# Nanobody mutations against a BON domain-containing protein

The target was a BON domain-containing protein from a Planctomycetales bacterium, and the sequence used may be a single domain of it.

Target sequence: MTTHTDDAQSANLVRQTIDGSQLQAWSRAIDVKCEQGTATLRGTLPSYYYKQLLQTLIRDLPGIKRVDNFVEVRTK

The target site comprised a mostly helical stretch from Gln9 to Gly20, helical residues Leu53, Thr56 and Leu57, and loop residues including Asp60, Leu61 and Pro62.

The binder was a 113-residue nanobody, numbered here sequentially along its chain.

Starting sequence: QVQLQESGGGLVQPGGSLRLSCAASGTSSSLYVMGWYRQAPGKERELVASITSGDITTYAESVEGRFTISRDNVKNTLYLQMNSLKPEDTAMYYCRDYVNQSWGQGTQVTVSS

The predicted pose of the binder on its target:
Amino acid sequence: MTTHTDDAQSANLVRQTIDGSQLQAWSRAIDVKCEQGTATLRGTLPSYYYKQLLQTLIRDLPGIKRVDNFVEVRTK
Amino acid sequence: QVQLQESGGGLVQPGGSLRLSCAASGTSSSLYVMGWYRQAPGKERELVASITSGDITTYAESVEGRFTISRDNVKNTLYLQMNSLKPEDTAMYYCRDYVNQSWGQGTQVTVSS
């Protein structure tokens, strides 16, 4: 049986990757939308390190061609 | 820290089958989001198949219907069953753990008469 990569499948993959990573604690603070291979990320993270980690985790996932990372950093 | 070790590669005739294994060590956590990639000489590494923690799979078009990705979380091992092998499948095959950002060392698959 084969499956097709689509926007819902890509979003689920991104969500599961976040949930299994160091970013799990902020998973609910990150909104993910996927459209035709573009992952759009919004929300809030506590550091630029975590914002970059998010980018790194997602950019090579199957079905992801582009990452638009609009996550805001709020240090305090 | 997760280390990945592939095995099961080898020389096989066209039409044959092989099963690749990828054993994860250095952690007791489940394989979460995993993939198989391959790289033929002079080409870029390409995705072959992927699997999520919920067992949702994807396949490259070139291997659909011939290859099956699976996982055994008790043994902490990822598998790739390769059937109806073609010379075009000749490559070094690599296991990828997306969550831990880890690659295995690779196992060579050669399909030749």

All structures and outcomes came from computational predictions assessed at the interface, and none was measured. Each variant was made from and compared with the template, meaning the best design up to that point.

## Tyr59Gln

Tyr59Gln in CDR2 ranked about level with the starting design, which remained the template. That design could not be placed reliably on the target. In the variant, Gln59 only grazed the target's Thr3.

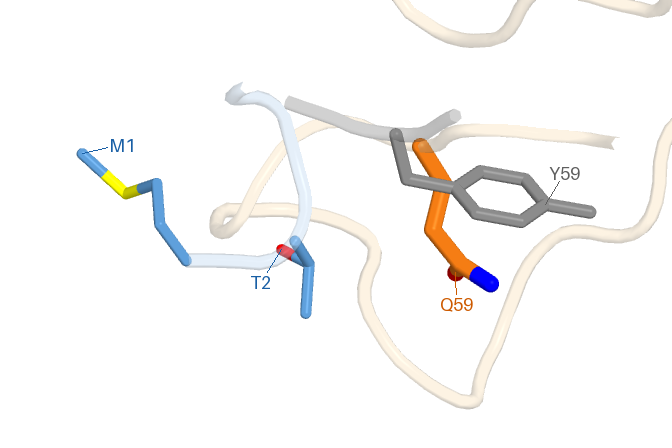
Tyr59Gln beside target Met1 and Thr2, with the old side chain in gray, the new one in orange and target residues in blue. Only one of the repeated predictions is pictured each time, with dashes for its possible hydrogen bonds; the text goes by what most predictions agree on, which may be fewer bonds.

## Tyr32Ser, Val33Thr and Thr52Glu

Combining Tyr32Ser and Val33Thr in CDR1 with Thr52Glu in CDR2 lowered the ranking. The mutations removed a ring, added polarity and introduced a negative charge. Neither design had a dependable pose, so contacts could not explain the result.

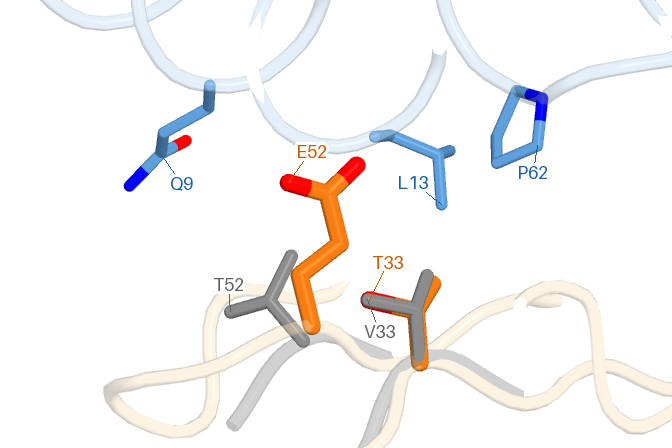
Val33Thr and Thr52Glu near target Gln9, Leu13 and Pro62, with the old binder laid onto the new pose.

## Ser53His

Ser53His in CDR2 ranked higher and became the template. The previously uncertain binder now had a defined placement, with His53 lightly touching the target's Gln16. The larger imidazole side chain may have helped seat the loop, though so faint a contact explained little.

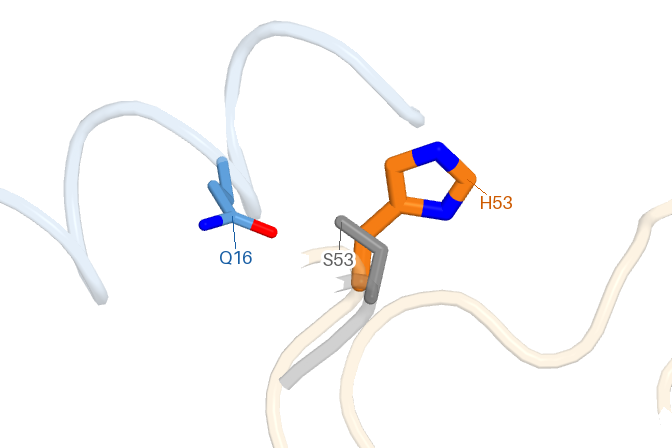
Ser53His beside target Gln16.

## Gly54Asp

With Gly54Asp in CDR2, the design ranked higher, and the mutation was carried forward. Gly54 had only brushed the target's Gln16, whereas Asp54 hydrogen-bonded to target Asn12. A carboxylate readily accepts hydrogen bonds from amides, which probably suited this polar part of the helix.

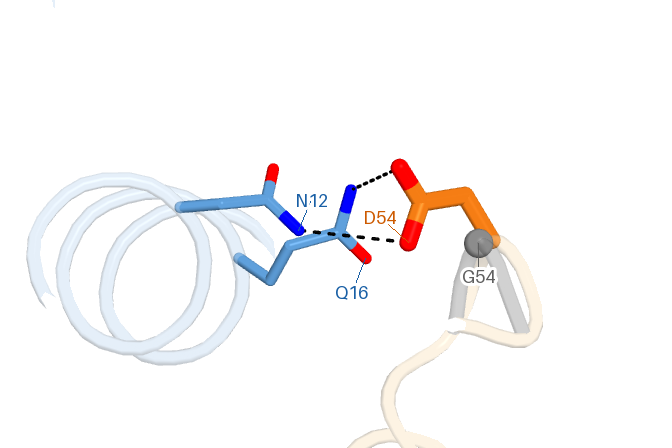
Gly54Asp with target Asn12 and Gln16.

## Ser29Phe, His53Gly and Tyr98Phe

The variant carrying Ser29Phe, His53Gly and Tyr98Phe ranked far lower and had no reliable pose. In the template, Ser29 in CDR1 made no consistent contact, His53 formed a backbone hydrogen bond to target Gln16, and Tyr98 in CDR3 lay against target Leu61 and Pro62. Glycine may have loosened CDR2, but its effect could not be separated from the others.

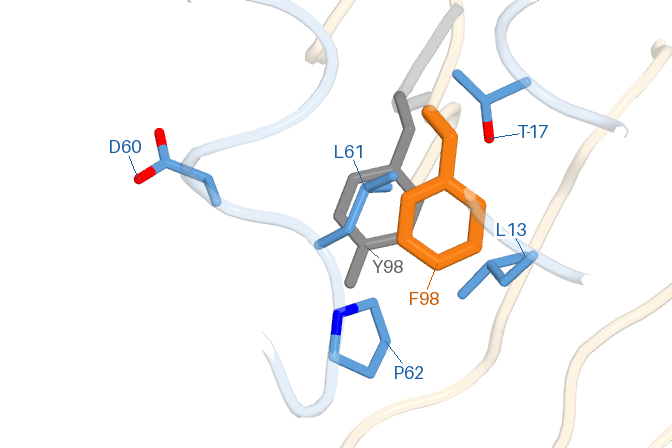
Tyr98Phe among target Leu13, Thr17, Asp60, Leu61 and Pro62.

## Tyr32Leu, Ser50Thr and Tyr98Asp

Together, Tyr32Leu, Ser50Thr and Tyr98Asp ranked much lower, leaving the binder's placement uncertain. Tyr32 had rested on target Gln16, Asp19 and Gly20, Ser50 had skimmed target Pro62, and Tyr98 had covered target Leu61 and Pro62. Losing both rings and bringing a charge toward a nonpolar patch were plausible causes.

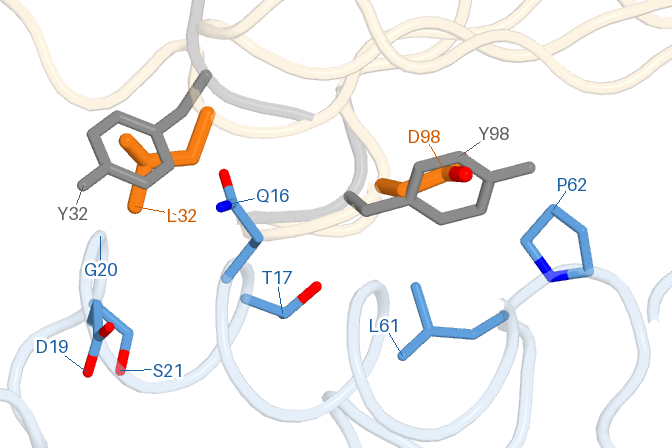
Tyr98Asp and Tyr32Leu laid onto the earlier pose, near target residues including Gln16, Gly20, Leu61 and Pro62.

## Val33Thr, Thr52Tyr and Tyr98Phe

The ranking fell sharply with Val33Thr, Thr52Tyr and Tyr98Phe, and no trustworthy pose emerged. Previously, Val33 had sat against target Gln16, Thr52 against target Leu13 and Gln16, and Tyr98 against target Leu61 and Pro62. Tyrosine at 52 may have been too bulky beside the helix, although the hydroxyl added at 33 or removed at 98 could also have mattered.

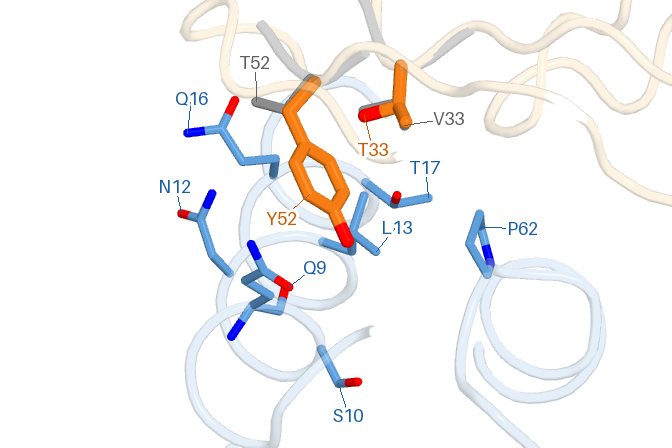
Thr52Tyr and Val33Thr laid onto the earlier pose, near target residues including Asn12, Leu13 and Gln16.

## Tyr32Phe, Ser50Gly and Ile56Leu

Tyr32Phe, Ser50Gly and Ile56Leu ranked far below the template. Tyr32 had contacted target Gln16, Asp19 and Gly20, while Ser50 just reached target Pro62 and Ile56 just reached target Gln9 and Asn12. The variant could not be placed with confidence, and the old contacts did not explain why such modest substitutions cost so much.

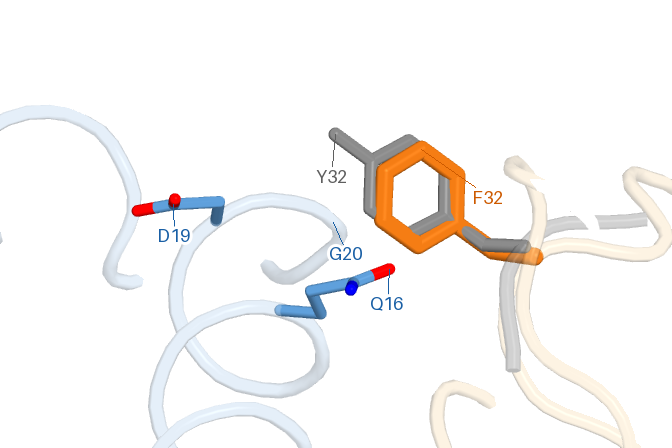
Tyr32Phe beside target Gln16, Asp19 and Gly20.

## Thr52Gly, Ile56Val and Gln101Met

The variant carrying Thr52Gly, Ile56Val and Gln101Met ranked far higher, and all three mutations entered the template. Thr52 had pressed against target Leu13 and Gln16, which Gly52 only brushed. Val56 settled against target Gln9, replacing the glancing contacts of Ile56 with Gln9 and Asn12. In CDR3, Gln101 had rested on target Leu57, and Met101 extended that packing to Thr56. The binder's unchanged His53 also gained packing against target Gln16.

Smaller side chains may have let CDR2 fit the helix more closely, and flexible, nonpolar methionine may have suited the surface around target Leu57 better than an amide. No mutation was tested alone, so the credit belonged to the set.

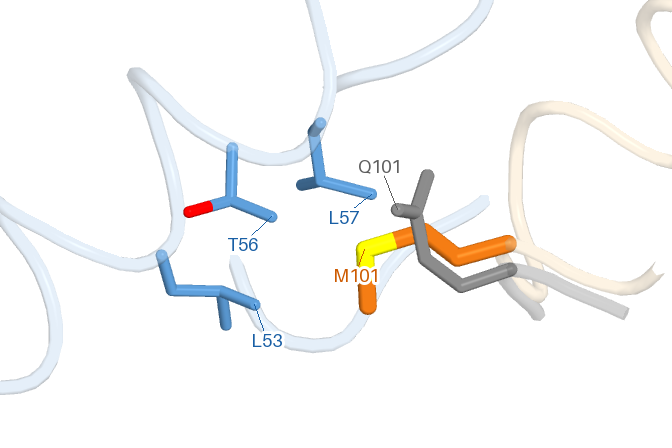
Gln101Met with target Leu53, Thr56 and Leu57.

## Asp54Ser

On its own, Asp54Ser ranked far lower. In the new template, Asp54 hydrogen-bonded to target Asn12 and Gln16, but Ser54 kept only the link to Gln16. The shorter, neutral serine apparently could not span these neighbouring helical turns as the carboxylate had.

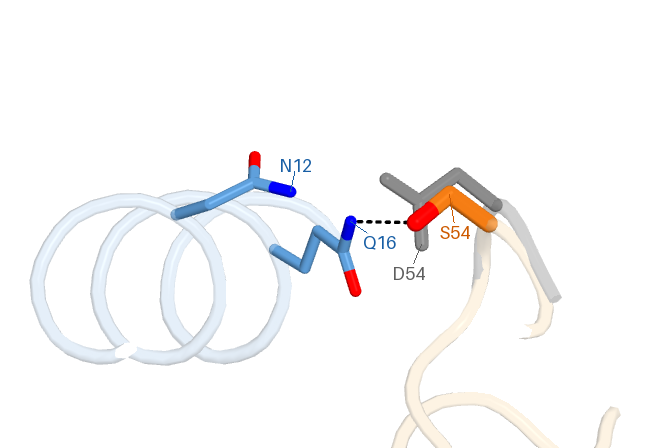
Asp54Ser with target Asn12 and Gln16.

## Tyr32Met, Thr58Arg and Tyr98Phe

A much lower ranking followed Tyr32Met, Thr58Arg and Tyr98Phe. Met32 kept the contact with target Gly20 but lost Gln16, and Phe98 kept target Leu61 and Pro62 but lost Asp60. Where Thr58 had grazed target His4, Thr5 and Gln9, Arg58 formed a salt bridge with target Asp6 and a hydrogen bond to Gln9. The lost packing may have outweighed these polar gains, or arginine may have carried its own cost.

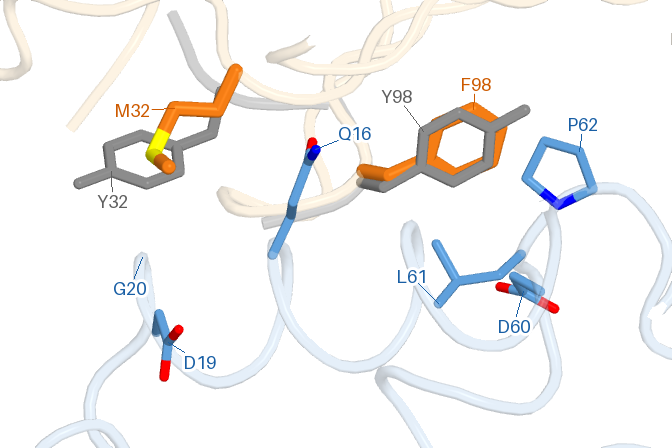
Tyr98Phe and Tyr32Met with target Gln16, Asp19, Gly20, Asp60, Leu61 and Pro62.

## Tyr59Phe

Tyr59Phe left the ranking essentially unchanged and was not adopted. Tyr59 had marginal contact with target His4, and Phe59 was similarly peripheral beside target Thr3 and His4. Together with the earlier glutamine variant, this suggested that position 59 contributed little.

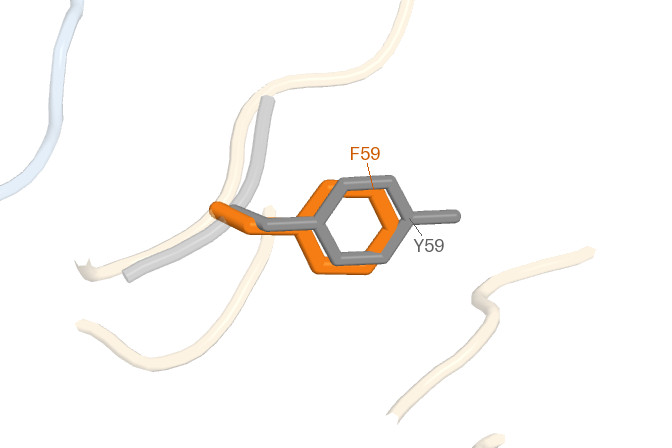
Tyr59Phe, with no target residue close enough to be drawn.

## Asp54Gly, Asp55Gly and Met101Gln

With Asp54Gly, Asp55Gly and Met101Gln, the design ranked far lower. Gly54 gave up the hydrogen bonds to target Asn12 and Gln16, retaining only a faint touch on Gln16. Gln101 still met target Leu57 but lost Thr56, and neither residue at 55 engaged the target consistently. Given the Asp54Ser result, losing Asp54 probably contributed, though the share of each mutation was unknown.

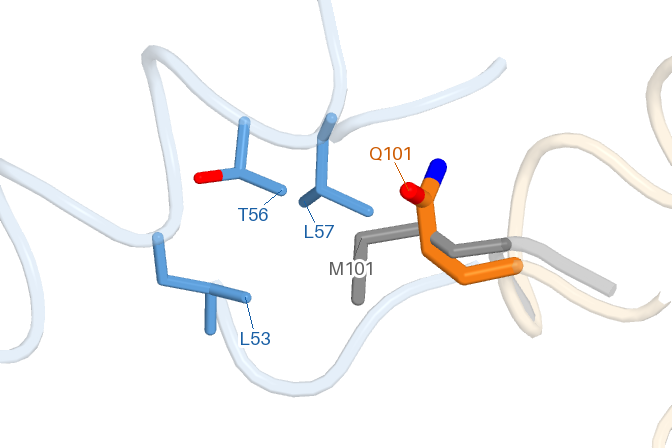
Met101Gln with target Leu53, Thr56 and Leu57.

## Asp54Glu, Arg96Asn and Val99Ile

Asp54Glu, Arg96Asn and Val99Ile sent the ranking far lower and left the pose unresolved. In the template, Asp54 bonded to target Asn12 and Gln16, Arg96 formed a salt bridge with target Asp60, and Val99 nestled against target Thr17, Gly20 and Ser21. Neutral asparagine could not supply that charge pair, and the larger residues at 54 and 99 may have fitted poorly.

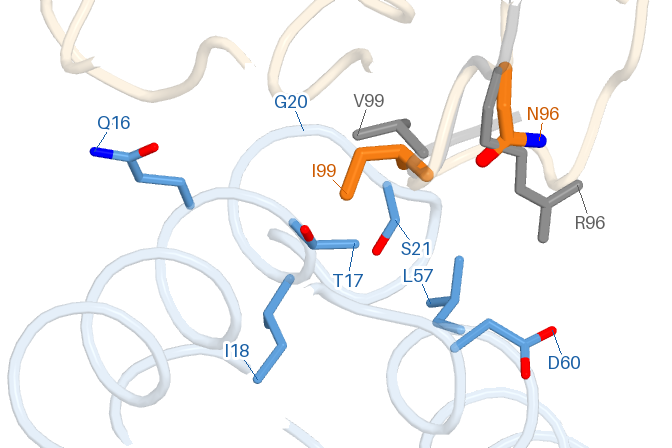
Val99Ile and Arg96Asn laid onto the earlier pose, near target residues including Thr17, Gly20, Ser21 and Asp60.

## Thr58Val

Thr58Val in CDR2 ranked lower. Both side chains made only light contact with target His4, Thr5 and Gln9, so the contacts did not account for the drop. Threonine's hydroxyl may have suited these polar surroundings better than a methyl group.

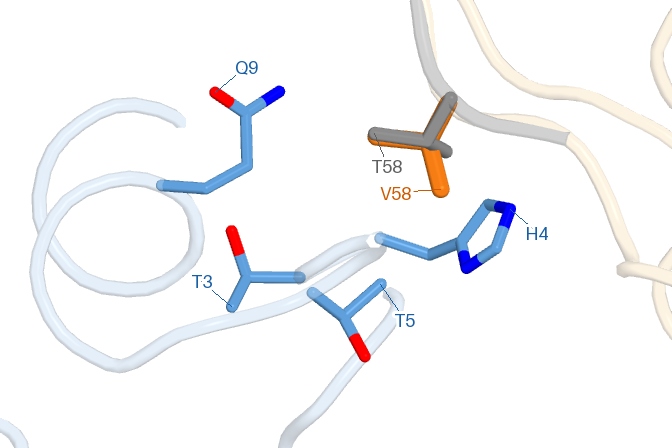
Thr58Val near target Thr3, His4, Thr5 and Gln9.

## Ser50Arg

Ser50Arg in CDR2 ranked far below the template. Ser50 had been tucked against the target's Pro62, and with arginine there the binder had no dependable placement. A long, charged side chain probably could not be accommodated so close to the proline ring.

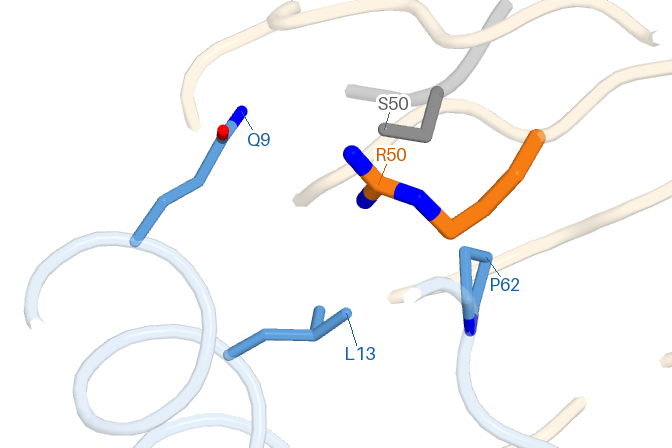
Ser50Arg near target Gln9, Leu13 and Pro62.

## Gly52Met, Asp54Asn and Tyr98Arg

The combination of Gly52Met, Asp54Asn and Tyr98Arg ranked much lower and yielded no reliable pose. Gly52 had lightly touched target Leu13 and Gln16, Asp54 had bonded to target Asn12 and Gln16, and Tyr98 had covered target Asp60, Leu61 and Pro62. Bulk at 52, lost charge at 54 and the missing ring at 98 could each have contributed.

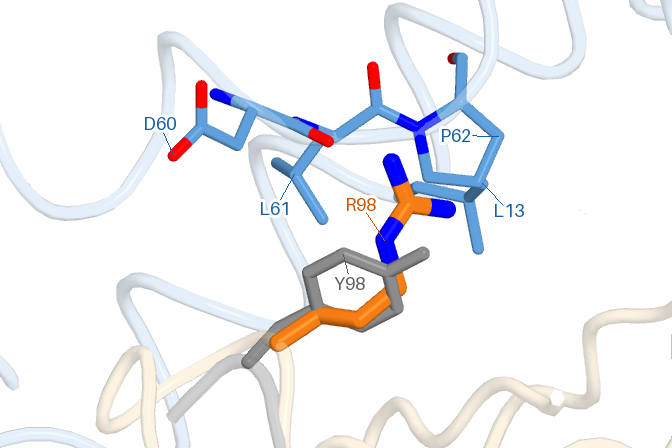
Tyr98Arg laid onto the earlier pose, near target Leu13, Asp60, Leu61 and Pro62.

## The resulting design

The best design carried Thr52Gly, Ser53His, Gly54Asp, Ile56Val and Gln101Met. It ranked far higher than the start, and its interface was predicted with confidence.

Final sequence: QVQLQESGGGLVQPGGSLRLSCAASGTSSSLYVMGWYRQAPGKERELVASIGHDDVTTYAESVEGRFTISRDNVKNTLYLQMNSLKPEDTAMYYCRDYVNMSWGQGTQVTVSS

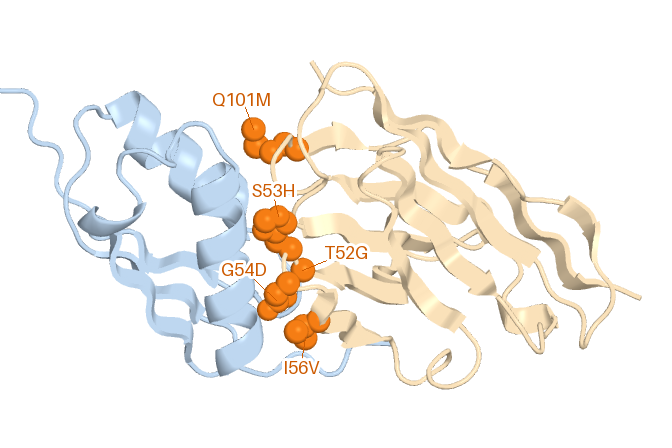
The whole final complex, with the target in pale blue, the binder in pale orange and side chains that differ from the start as orange spheres.

## What the predictions favored

Along the target helix bearing Gln9, Asn12 and Gln16, the predictions favored a CDR2 with histidine at 53 and aspartate at 54, each supported by single mutations. His53 lay against target Gln16, while Asp54 hydrogen-bonded to target Asn12 and Gln16. Glycine at 52 and valine at 56 were favored as a set with methionine at 101, which reached target Thr56 and Leu57.

Elsewhere, the favored binder placed tyrosine at 32 over target Gln16 and Gly20, tyrosine at 98 over the target's Asp60 to Pro62 loop, and a positive arginine at 96 opposite target Asp60. Compact valines at 33 and 99 lay along the target from Leu13 to Ser21. Evidence for these five positions came from contacts and combined mutations, so their individual needs were less certain. The binder's small Ser50 and framework Leu47 both met target Pro62.

The predictions argued against serine at 54, arginine at 50 and, less strongly, valine at 58. Combinations that put bulk at 52 or replaced Tyr32 or Tyr98 also ranked lower, even when phenylalanine preserved the ring.